Q: What surface of the target does the binder cover?

A: The target is a DUF7683 domain-containing protein from Flavobacterium, and the site is a patch of strands and neighbouring loops. Every structure and outcome here is computed, so the effects on binding, however reasonable, remain unmeasured predictions.

Q: The target sequence is: MIVREIAIYQKEGDKYIKSFEIDLSAEKLINILNVDTDKDPNVYMVYAINKAQFLQLQKLIPNLKEINFENVELFYECFQTK

The starting antibody Fv is: VH: QVQLQESGPGLVKPSETLSLTCTVSGGKLSTPGQYWGWIRQPPGKGLEWIGSIDSRGIPSYNPSLKSRVTISVDTSKNQFSLKMNSMTAADTAVYYCARLVRDYRPGSPNPRTLFIDYWGQGTLVTVSS VL: QSALTQPPSVSGAPGQRVAISCTGSSANIGDDNAVHWYQQLPRTAPKLLIYGNSYRPSGVPDRFSGSQSGTSASLVITGLQPEDEADYFCQSWDDDLDANVFGTGTKVTVL

This is the structural model for those sequences.
């Protein structure tokens, strides 16, 4: 079983803040994250999220609406649970 | 270009604690998908993974060593460290710090796809009275 | 007992082909855990040679190739060169040991 997450770090000091699960399809993530489907067709790799991508994700993910992008670094991650 | 450099004592007495530090340049410890680890090689022998720590600060340890190993990070110095208690002659080895990275497969809680893309130069630790 | 077994040594003349096996089990290579390969030149740290069974990082000559089948993997060196004389180690994850495991190592000798 796979779990897709957004991870949040402090921009200054690089401290981990939190992660939360997201419910977006690989197809939608490919488009938003500009995934190289020859290398990562299922979107299993880690992706840093830039401001343009953040604004697109913010429309789809309520947890991002209270985030000040200028204070954080955001990453997409994918995990396999047992 | 990422570079890793081990530092610490080359000689440890039996029953004492080994303390090693790895200084990282050209990269950040808190980069998701990157792991920072320790591998050892007894002279003339093979390689053994000791453990690694992820970007969230969560360590994974070789279960054969877990009871006496601690890996930690200091992001302000861009350093990570190894502490290994109760050293014996069998622990005499070259100790490498390393960056491990995830291939394209998902990982967690088991880092099933990690490979080592950068190795430190290694430091010999001898356990002797 | 090592989870990944390699022949202790292989040899070949310059220009020849050598193959190094990495024999695992259903708990590691046979559970679709990727195999990685490292070259260790004398008195140096290991360096990445192949990852993800068959991918070469930038700077590794195409005469090095990797493959995986069943519970085993293979590293092939074609066009053997004197500078290829080194120790070679495979690596994978073992689900039973809950650890990264390295092969027993293979010394390649160039005759």
């Amino acid at each position: 079983m796979i779990v897709r997450e957004i991870a949040i770090y402090q921009k200054e000091g690089d401290k981990y803040i939190k992660s939360f699960e997201i419910d977006l399809s690989a197809e939608k993530l490919i488009n938003i994250l500009n995934v190289d489907t020859d290398k990562d067709p299922n979107v299993y790799m880690v992706y840093a999220i830039n401001k343009a991508q953040f604004l697109q994700l913010q429309k789809l993910i309520p947890n991002l609406k209270e985030i000040n992008f200028e204070n954080v670094e955001l990453f997409y991650e994918c995990f396999q649970t047992k | 270009q990422v570079q890793l450099q081990e530092s610490g004592p080359g000689l440890v007495k039996p029953s004492e604690t080994l303390s090693l530090t790895c200084t990282v340049s050209g990269g950040k410890l808190s980069t998701p998908g990157q792991y920072w680890g320790w591998i050892r090689q007894p002279p003339g022998k093979g390689l053994e993974w000791i453990g690694s720590i992820d970007s969230r600060g969560i360590p994974s340890y070789n279960p054969s060593l877990k009871s006496r190993v601690t890996i930690s990070v200091d992001t302000s110095k861009n350093q990570f460290s190894l502490k290994m208690n109760s050293m014996t002659a069998a622990d005499t080895a070259v100790y490498y710090c390393a960056r491990l990275v995830r291939d394209y497969r998902p990982g967690s809680p088991n880092p099933r796809t990690l490979f080592i893309d950068y190795w430190g130069q290694g430091t010999l630790v001898t356990v002797s009275s | 007992q090592s989870a990944l077994t390699q022949p202790p040594s292989v040899s070949g003349a310059p220009g020849q082909r050598v193959a190094i096996s990495c024999t695992g089990s259903s708990a590691n290579i046979g559970d679709d855990n990727a195999v990685h390969w490292y070259q260790q030149l004398p008195r140096t740290a290991p360096k990445l040679l192949i990852y993800g069974n068959s991918y070469r990082p930038s700077g590794v000559p195409d005469r090095f190739s990797g493959s995986q089948s069943g519970t085993s993997a293979s590293l092939v060196i074609t066009g053997l060169q004197p500078e290829d004389e080194a120790d070679y180690f495979c690596q994978s994850w073992d689900d039973d040991l809950d650890a990264n495991v390295f092969g027993t190592g293979t010394k390649v000798t160039v005759l």

How are residues named?

A: H: and L: mark the antibody's heavy and light chains, each numbered sequentially. Unprefixed residues are the target's. Each round is compared with the incumbent, the best design so far.

Q: What comes of glycine in place of H:Ser30, in CDR-H1, and methionine in place of H:Arg112, in CDR-H3?

A: The starting design has no reliable placement on the target, so neither old residue has known contacts. The pair is level by the score and is not kept. The placement stays uncertain.

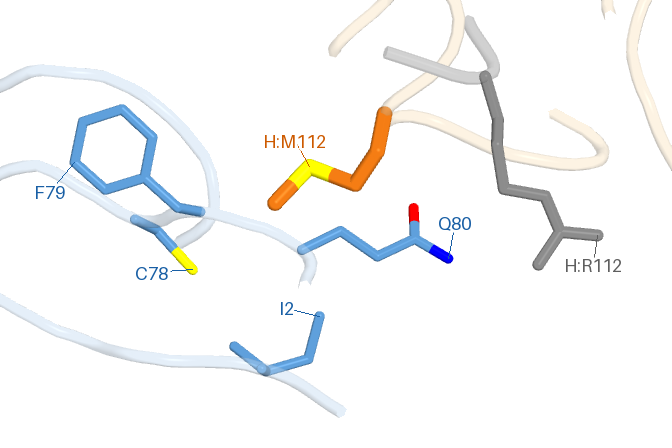
Methionine in place of H:Arg112 near target Ile2, Phe79 and Gln80, with the old binder laid onto the new pose, the old side chain gray, the new orange and target residues blue. Throughout, dashed lines are the polar contacts of just the one model drawn; a bond that most other predictions lack is treated as absent in the text.

Q: And alanine in place of H:Pro32, in CDR-H1, with arginine in place of H:Asn110, in CDR-H3?

A: Again there are no dependable contacts to start from. This is inferior by the score, and with the pose still unsettled, contacts cannot say why.

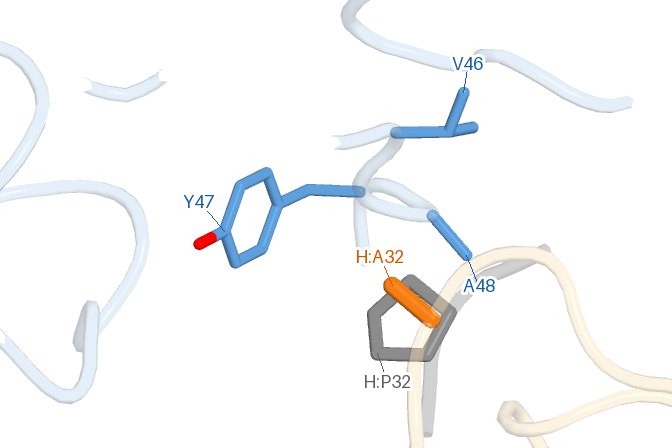
Alanine in place of H:Pro32 near target Val46, Tyr47 and Ala48, with the old binder overlaid.

Q: What about phenylalanine in place of H:Pro32, tyrosine in place of H:Ser55 in CDR-H2, and, in CDR-H3, methionine in place of H:Arg102 and glutamine in place of H:Ser108?

A: None of the old residues has an established partner. By the score, the set is inferior. No trustworthy pose emerges, and no single replacement can be blamed.

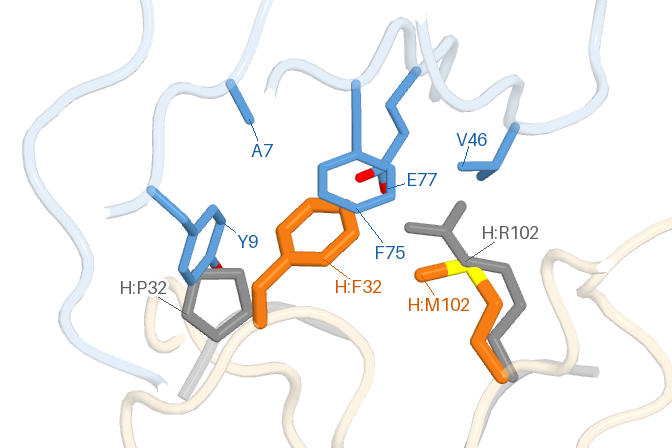
Phenylalanine in place of H:Pro32 and methionine in place of H:Arg102 near target Tyr9, Val46, Phe75 and Glu77, with the old binder overlaid.

Q: How does glutamate in place of H:Gly107, in CDR-H3, fare?

A: The glycine has no known contacts either. The replacement is superior by the score and becomes the incumbent. The model now places the antibody, yet the glutamate has no lasting target contact. Removing a flexible glycine may narrow the loop's range of shapes.

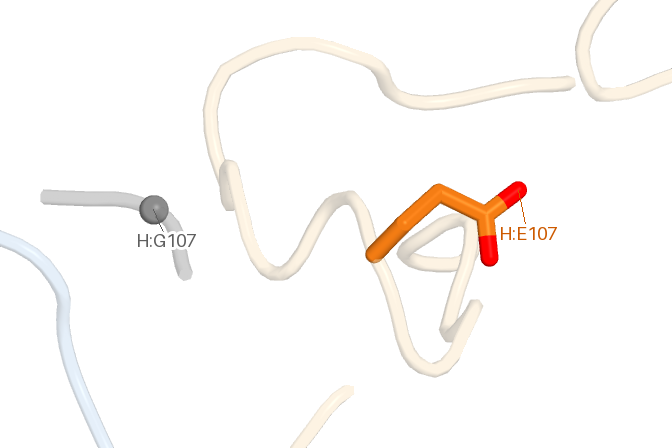
Glutamate in place of H:Gly107, with the old binder overlaid and no target residue close enough to draw.

Q: What does leucine in place of H:Ser30 do?

A: The serine lies against Tyr9 and Asp14 and hydrogen-bonds to the Asp14 backbone. Leucine is superior by the score and is carried forward. It keeps only the Tyr9 contact, but the H:Ser55 backbone now bonds to Tyr9, H:Ser108 bonds to Gln80, and H:Pro109 reaches Cys78. A larger nonpolar side chain may seat the whole antibody better.

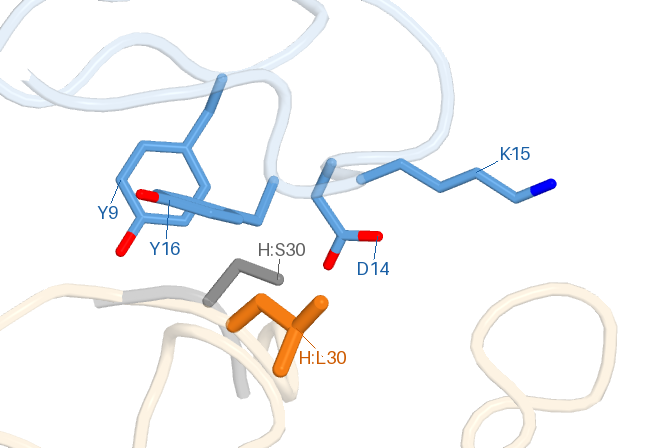
Leucine in place of H:Ser30 beside target Tyr9, Asp14, Lys15 and Tyr16.

Q: In CDR-H3, what of phenylalanine in place of H:Tyr104 with aspartate in place of H:Pro109?

A: The tyrosine rests on Met45, and the proline nestles among Ile2, Tyr44, Cys78, Phe79 and Gln80. The pair proves inferior by the score. Phenylalanine only grazes Tyr44, and aspartate Gln80. H:Leu30 and H:Ser55 lose their Tyr9 interactions, and the H:Pro106 backbone loses its bond to Asn42. A charge probably suits the proline's largely nonpolar site poorly, though the two effects are mixed.

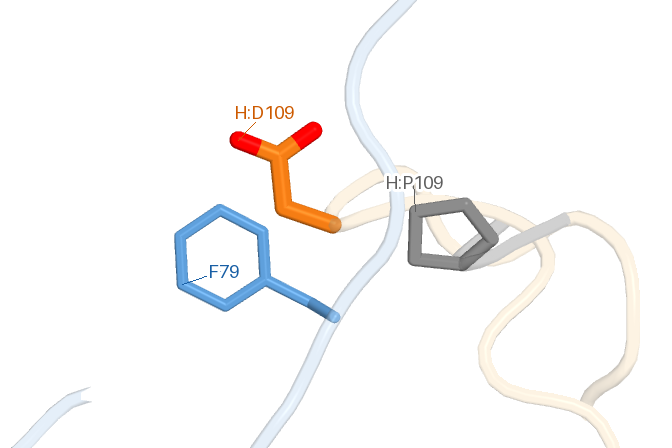
Aspartate in place of H:Pro109 near target Phe79, with the old binder overlaid.

Q: And alanine in place of H:Pro109, alone?

A: It starts from that same proline packing and is inferior by the score. Alanine just brushes Gln80, H:Leu30 leaves Tyr9, and the bonds from H:Pro106 to Asn42 and H:Ser108 to Gln80 disappear. So even an uncharged substitute falls short, suggesting the ring both fills the site and shapes the loop.

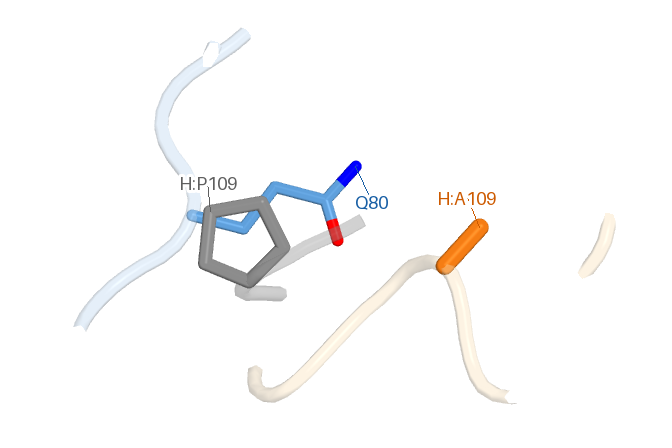
Alanine in place of H:Pro109 near target Gln80, with the old binder overlaid.

Q: What happens with isoleucine in place of H:Leu29, in CDR-H1?

A: The leucine skims Asp14. By the score, isoleucine is inferior. It has no persistent contact, and H:Leu30 slips off Tyr9, although H:Arg112 gains Lys82. Branching nearer the backbone may distort the loop.

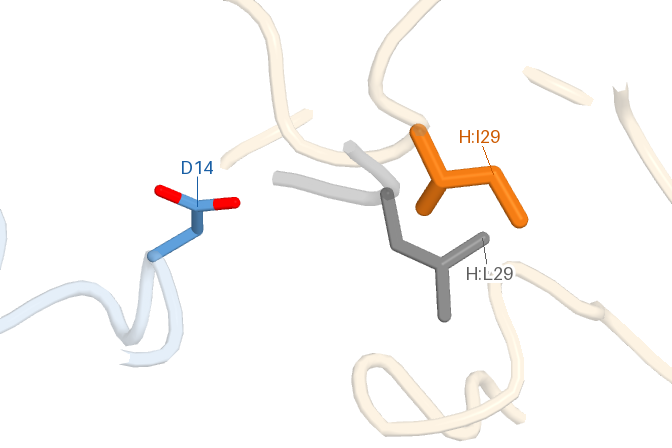
Isoleucine in place of H:Leu29 near target Asp14.

Q: What about glutamate in place of H:Gly57, in CDR-H2, with phenylalanine in place of H:Tyr104?

A: The glycine has no regular partner, while the tyrosine lies on Met45. Together they are superior by the score, and both join the incumbent. The glutamate forms a salt bridge with Lys15, and phenylalanine spreads across Tyr44, Met45 and Val46. H:Arg102 pairs with Glu77 and H:Leu30 shifts from Tyr9 to Asp14, while H:Ser55 loses its backbone bond to Tyr9 and H:Arg56 leaves Phe79. Charge pairing and nonpolar packing may both contribute. Phenylalanine's earlier poor showing may therefore reflect the missing proline.

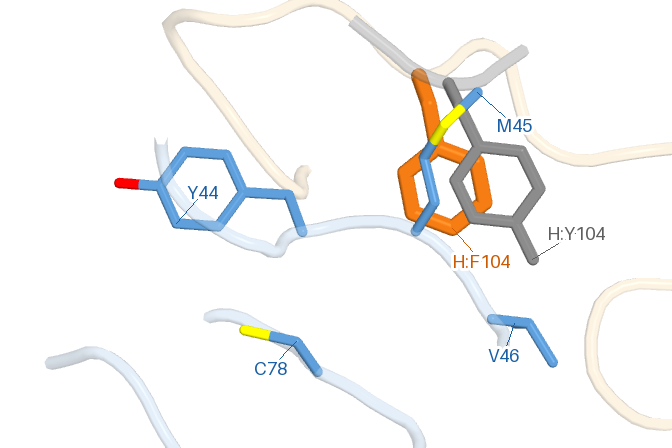
Phenylalanine in place of H:Tyr104 beside target Tyr44, Met45, Val46 and Cys78.

Q: Does aspartate in place of H:Asn110 matter?

A: The asparagine holds no steady contact. The result is about even by the score, so the incumbent stands. Aspartate lightly meets Gln80 and H:Leu30 regains Tyr9, apparently to little effect.

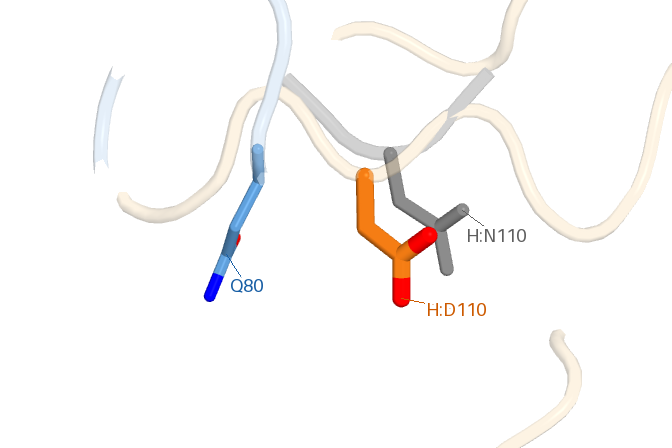
Aspartate in place of H:Asn110 near target Gln80.

Q: And valine in place of H:Pro32?

A: The proline sits against Tyr9, Val46, Phe75 and Glu77. Valine is far inferior by the score. It touches the same residues, and the only loss is the bond from framework H:Thr75 to the Gly13 backbone. Contacts hardly explain so large a drop; proline's hold on the backbone may be what matters.

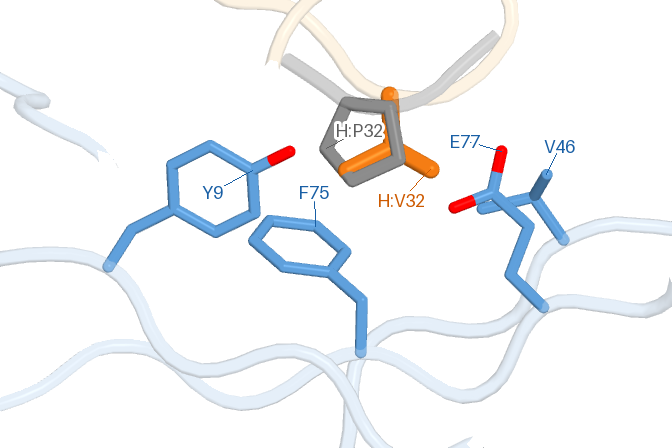
Valine in place of H:Pro32 among target Tyr9, Val46, Phe75 and Glu77.

Q: What comes of glycine in place of L:Asp32, in CDR-L1?

A: The aspartate does not consistently reach the target. By the score, little changes, and the replacement is not kept. Glycine makes no steady contact either, consistent with a position outside the interface.

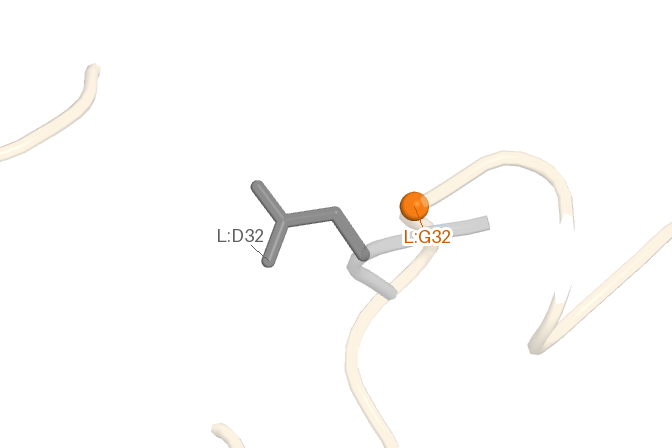
Glycine in place of L:Asp32, with no target residue close enough to draw.

Q: What of isoleucine in place of H:Thr31, tyrosine in place of H:Asp103, serine in place of H:Arg105, and tyrosine in place of L:Trp93?

A: H:Thr31 in CDR-H1 grazes Phe75, and H:Arg105 in CDR-H3 grazes Tyr44. Neither H:Asp103 nor L:Trp93, in CDR-L3, has a stable contact. The combination is superior by the score, and all four are carried forward. Serine still brushes Tyr44, the others hold no contact, and H:Arg102 loses its salt bridge with Glu77. The contacts leave the gain unexplained, and no single replacement can be credited.

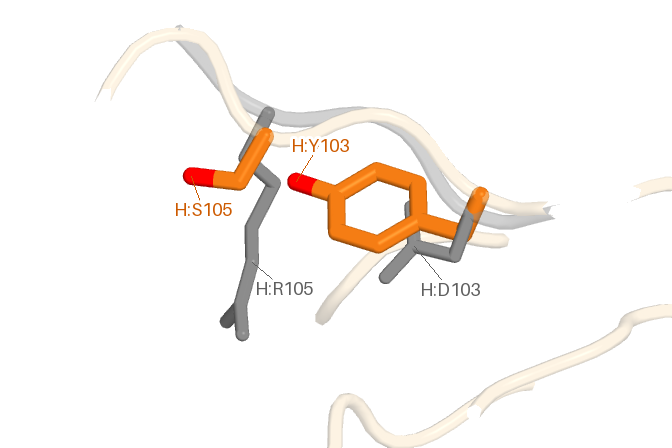
Serine in place of H:Arg105 and tyrosine in place of H:Asp103, with no target residue close enough to draw.

Q: What follows from leucine in place of each of H:Ile31, H:Phe104 and H:Ser105, plus glycine in place of H:Arg56?

A: H:Arg56, in CDR-H2, forms salt bridges with Glu5 and Glu77 and leans on Tyr16. H:Phe104 covers Tyr44, Met45 and Val46, H:Ser105 skims Tyr44, and H:Ile31 has no steady partner. This round is far inferior by the score, and the pose becomes unreliable. Losing the arginine's charge and the aromatic ring is a likely cause, but neither is tested alone.

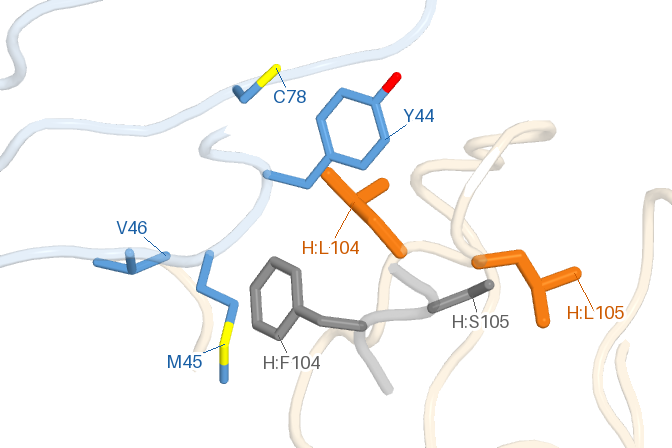
Leucine in place of H:Phe104 and of H:Ser105 near target Tyr44, Met45, Val46 and Cys78.

Q: How about alanine in place of H:Ser108?

A: The serine hydrogen-bonds to Gln80. By the score, alanine is far inferior. It holds no contact, and H:Phe104 loses Val46, H:Pro106 its bond to Asn42, and H:Pro109 Ile2. New packing by H:Leu30 on Tyr9 and H:Pro111 on Gln80 does not compensate. The hydroxyl seems to position much of CDR-H3.

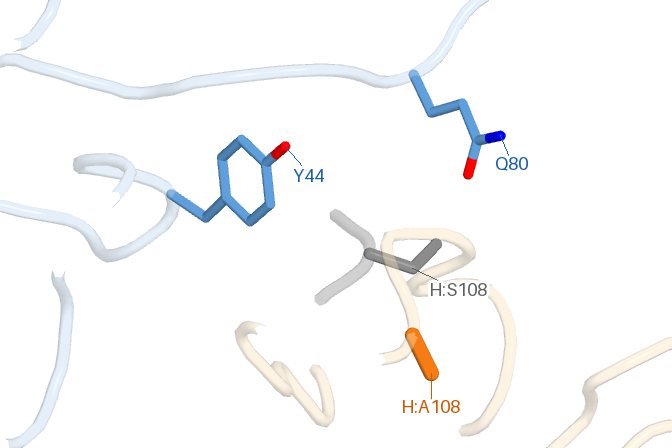
Alanine in place of H:Ser108 near target Tyr44 and Gln80.

Q: And asparagine in place of H:Leu30 with valine in place of H:Pro109?

A: The leucine now rests on Asp14 and Lys15, and the proline on Ile2, Tyr44, Cys78, Phe79 and Gln80. The pair is inferior by the score. Asparagine contacts Tyr9 and Asp14 and bonds to the Asp14 backbone, much as serine does, while valine keeps only Tyr44 and Gln80. H:Arg56 gains Phe79, but H:Ser55 no longer packs on Tyr9, and the links from H:Glu57 to Lys15 and H:Ser108 to Gln80 break. Either replacement could be responsible.

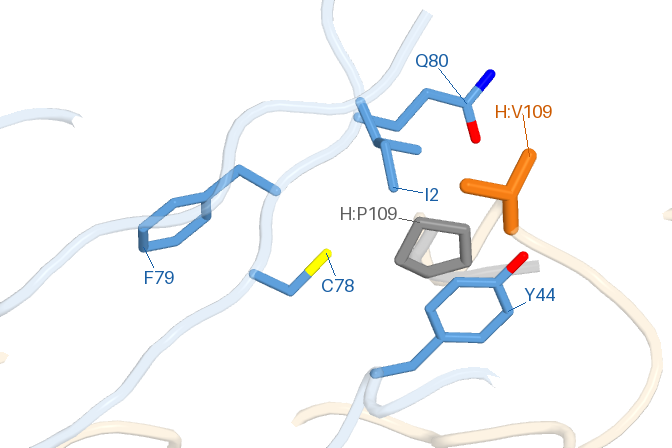
Valine in place of H:Pro109 among target Ile2, Tyr44, Cys78, Phe79 and Gln80.

Q: Which design is best overall?

A: The incumbent carrying H:Leu30, H:Ile31, H:Glu57, H:Tyr103, H:Phe104, H:Ser105, H:Glu107 and L:Tyr93. It is far superior to the start by the score, with a confidently predicted interface.

Its sequence is: VH: QVQLQESGPGLVKPSETLSLTCTVSGGKLLIPGQYWGWIRQPPGKGLEWIGSIDSREIPSYNPSLKSRVTISVDTSKNQFSLKMNSMTAADTAVYYCARLVRYFSPESPNPRTLFIDYWGQGTLVTVSS VL: QSALTQPPSVSGAPGQRVAISCTGSSANIGDDNAVHWYQQLPRTAPKLLIYGNSYRPSGVPDRFSGSQSGTSASLVITGLQPEDEADYFCQSYDDDLDANVFGTGTKVTVL

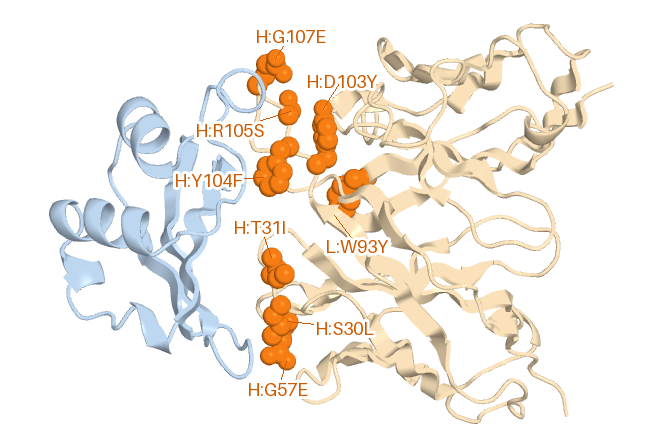
The whole final complex, with the target pale blue, the binder pale orange and side chains differing from the start as orange spheres.

Q: What does this target want from a binder?

A: The predictions favor a heavy-chain interface with rigid prolines: H:Pro32 against Tyr9, Val46 and Phe75, and H:Pro109 among Ile2, Tyr44, Cys78 and Phe79. They favor a hydroxyl at H:Ser108 for Gln80, an aromatic H:Phe104 over Tyr44, Met45 and Val46, nonpolar H:Leu30 beside Asp14 and Lys15, and H:Glu107 over glycine.

The modelled charges are complementary: H:Lys28 meets Asp14 and Glu73, H:Arg56 meets Glu5 and Glu77, and H:Glu57 meets Lys15, though none is tested alone. Further hydrogen bonds join H:Ser55 to Tyr9, H:Thr75 to Gly13, H:Arg102 to Cys78 and H:Pro106 to Asn42.

The predictions argue against replacing H:Pro32 or H:Pro109, removing the H:Ser108 hydroxyl, or putting isoleucine in place of H:Leu29. Even a replacement that keeps the same neighbours can be costly.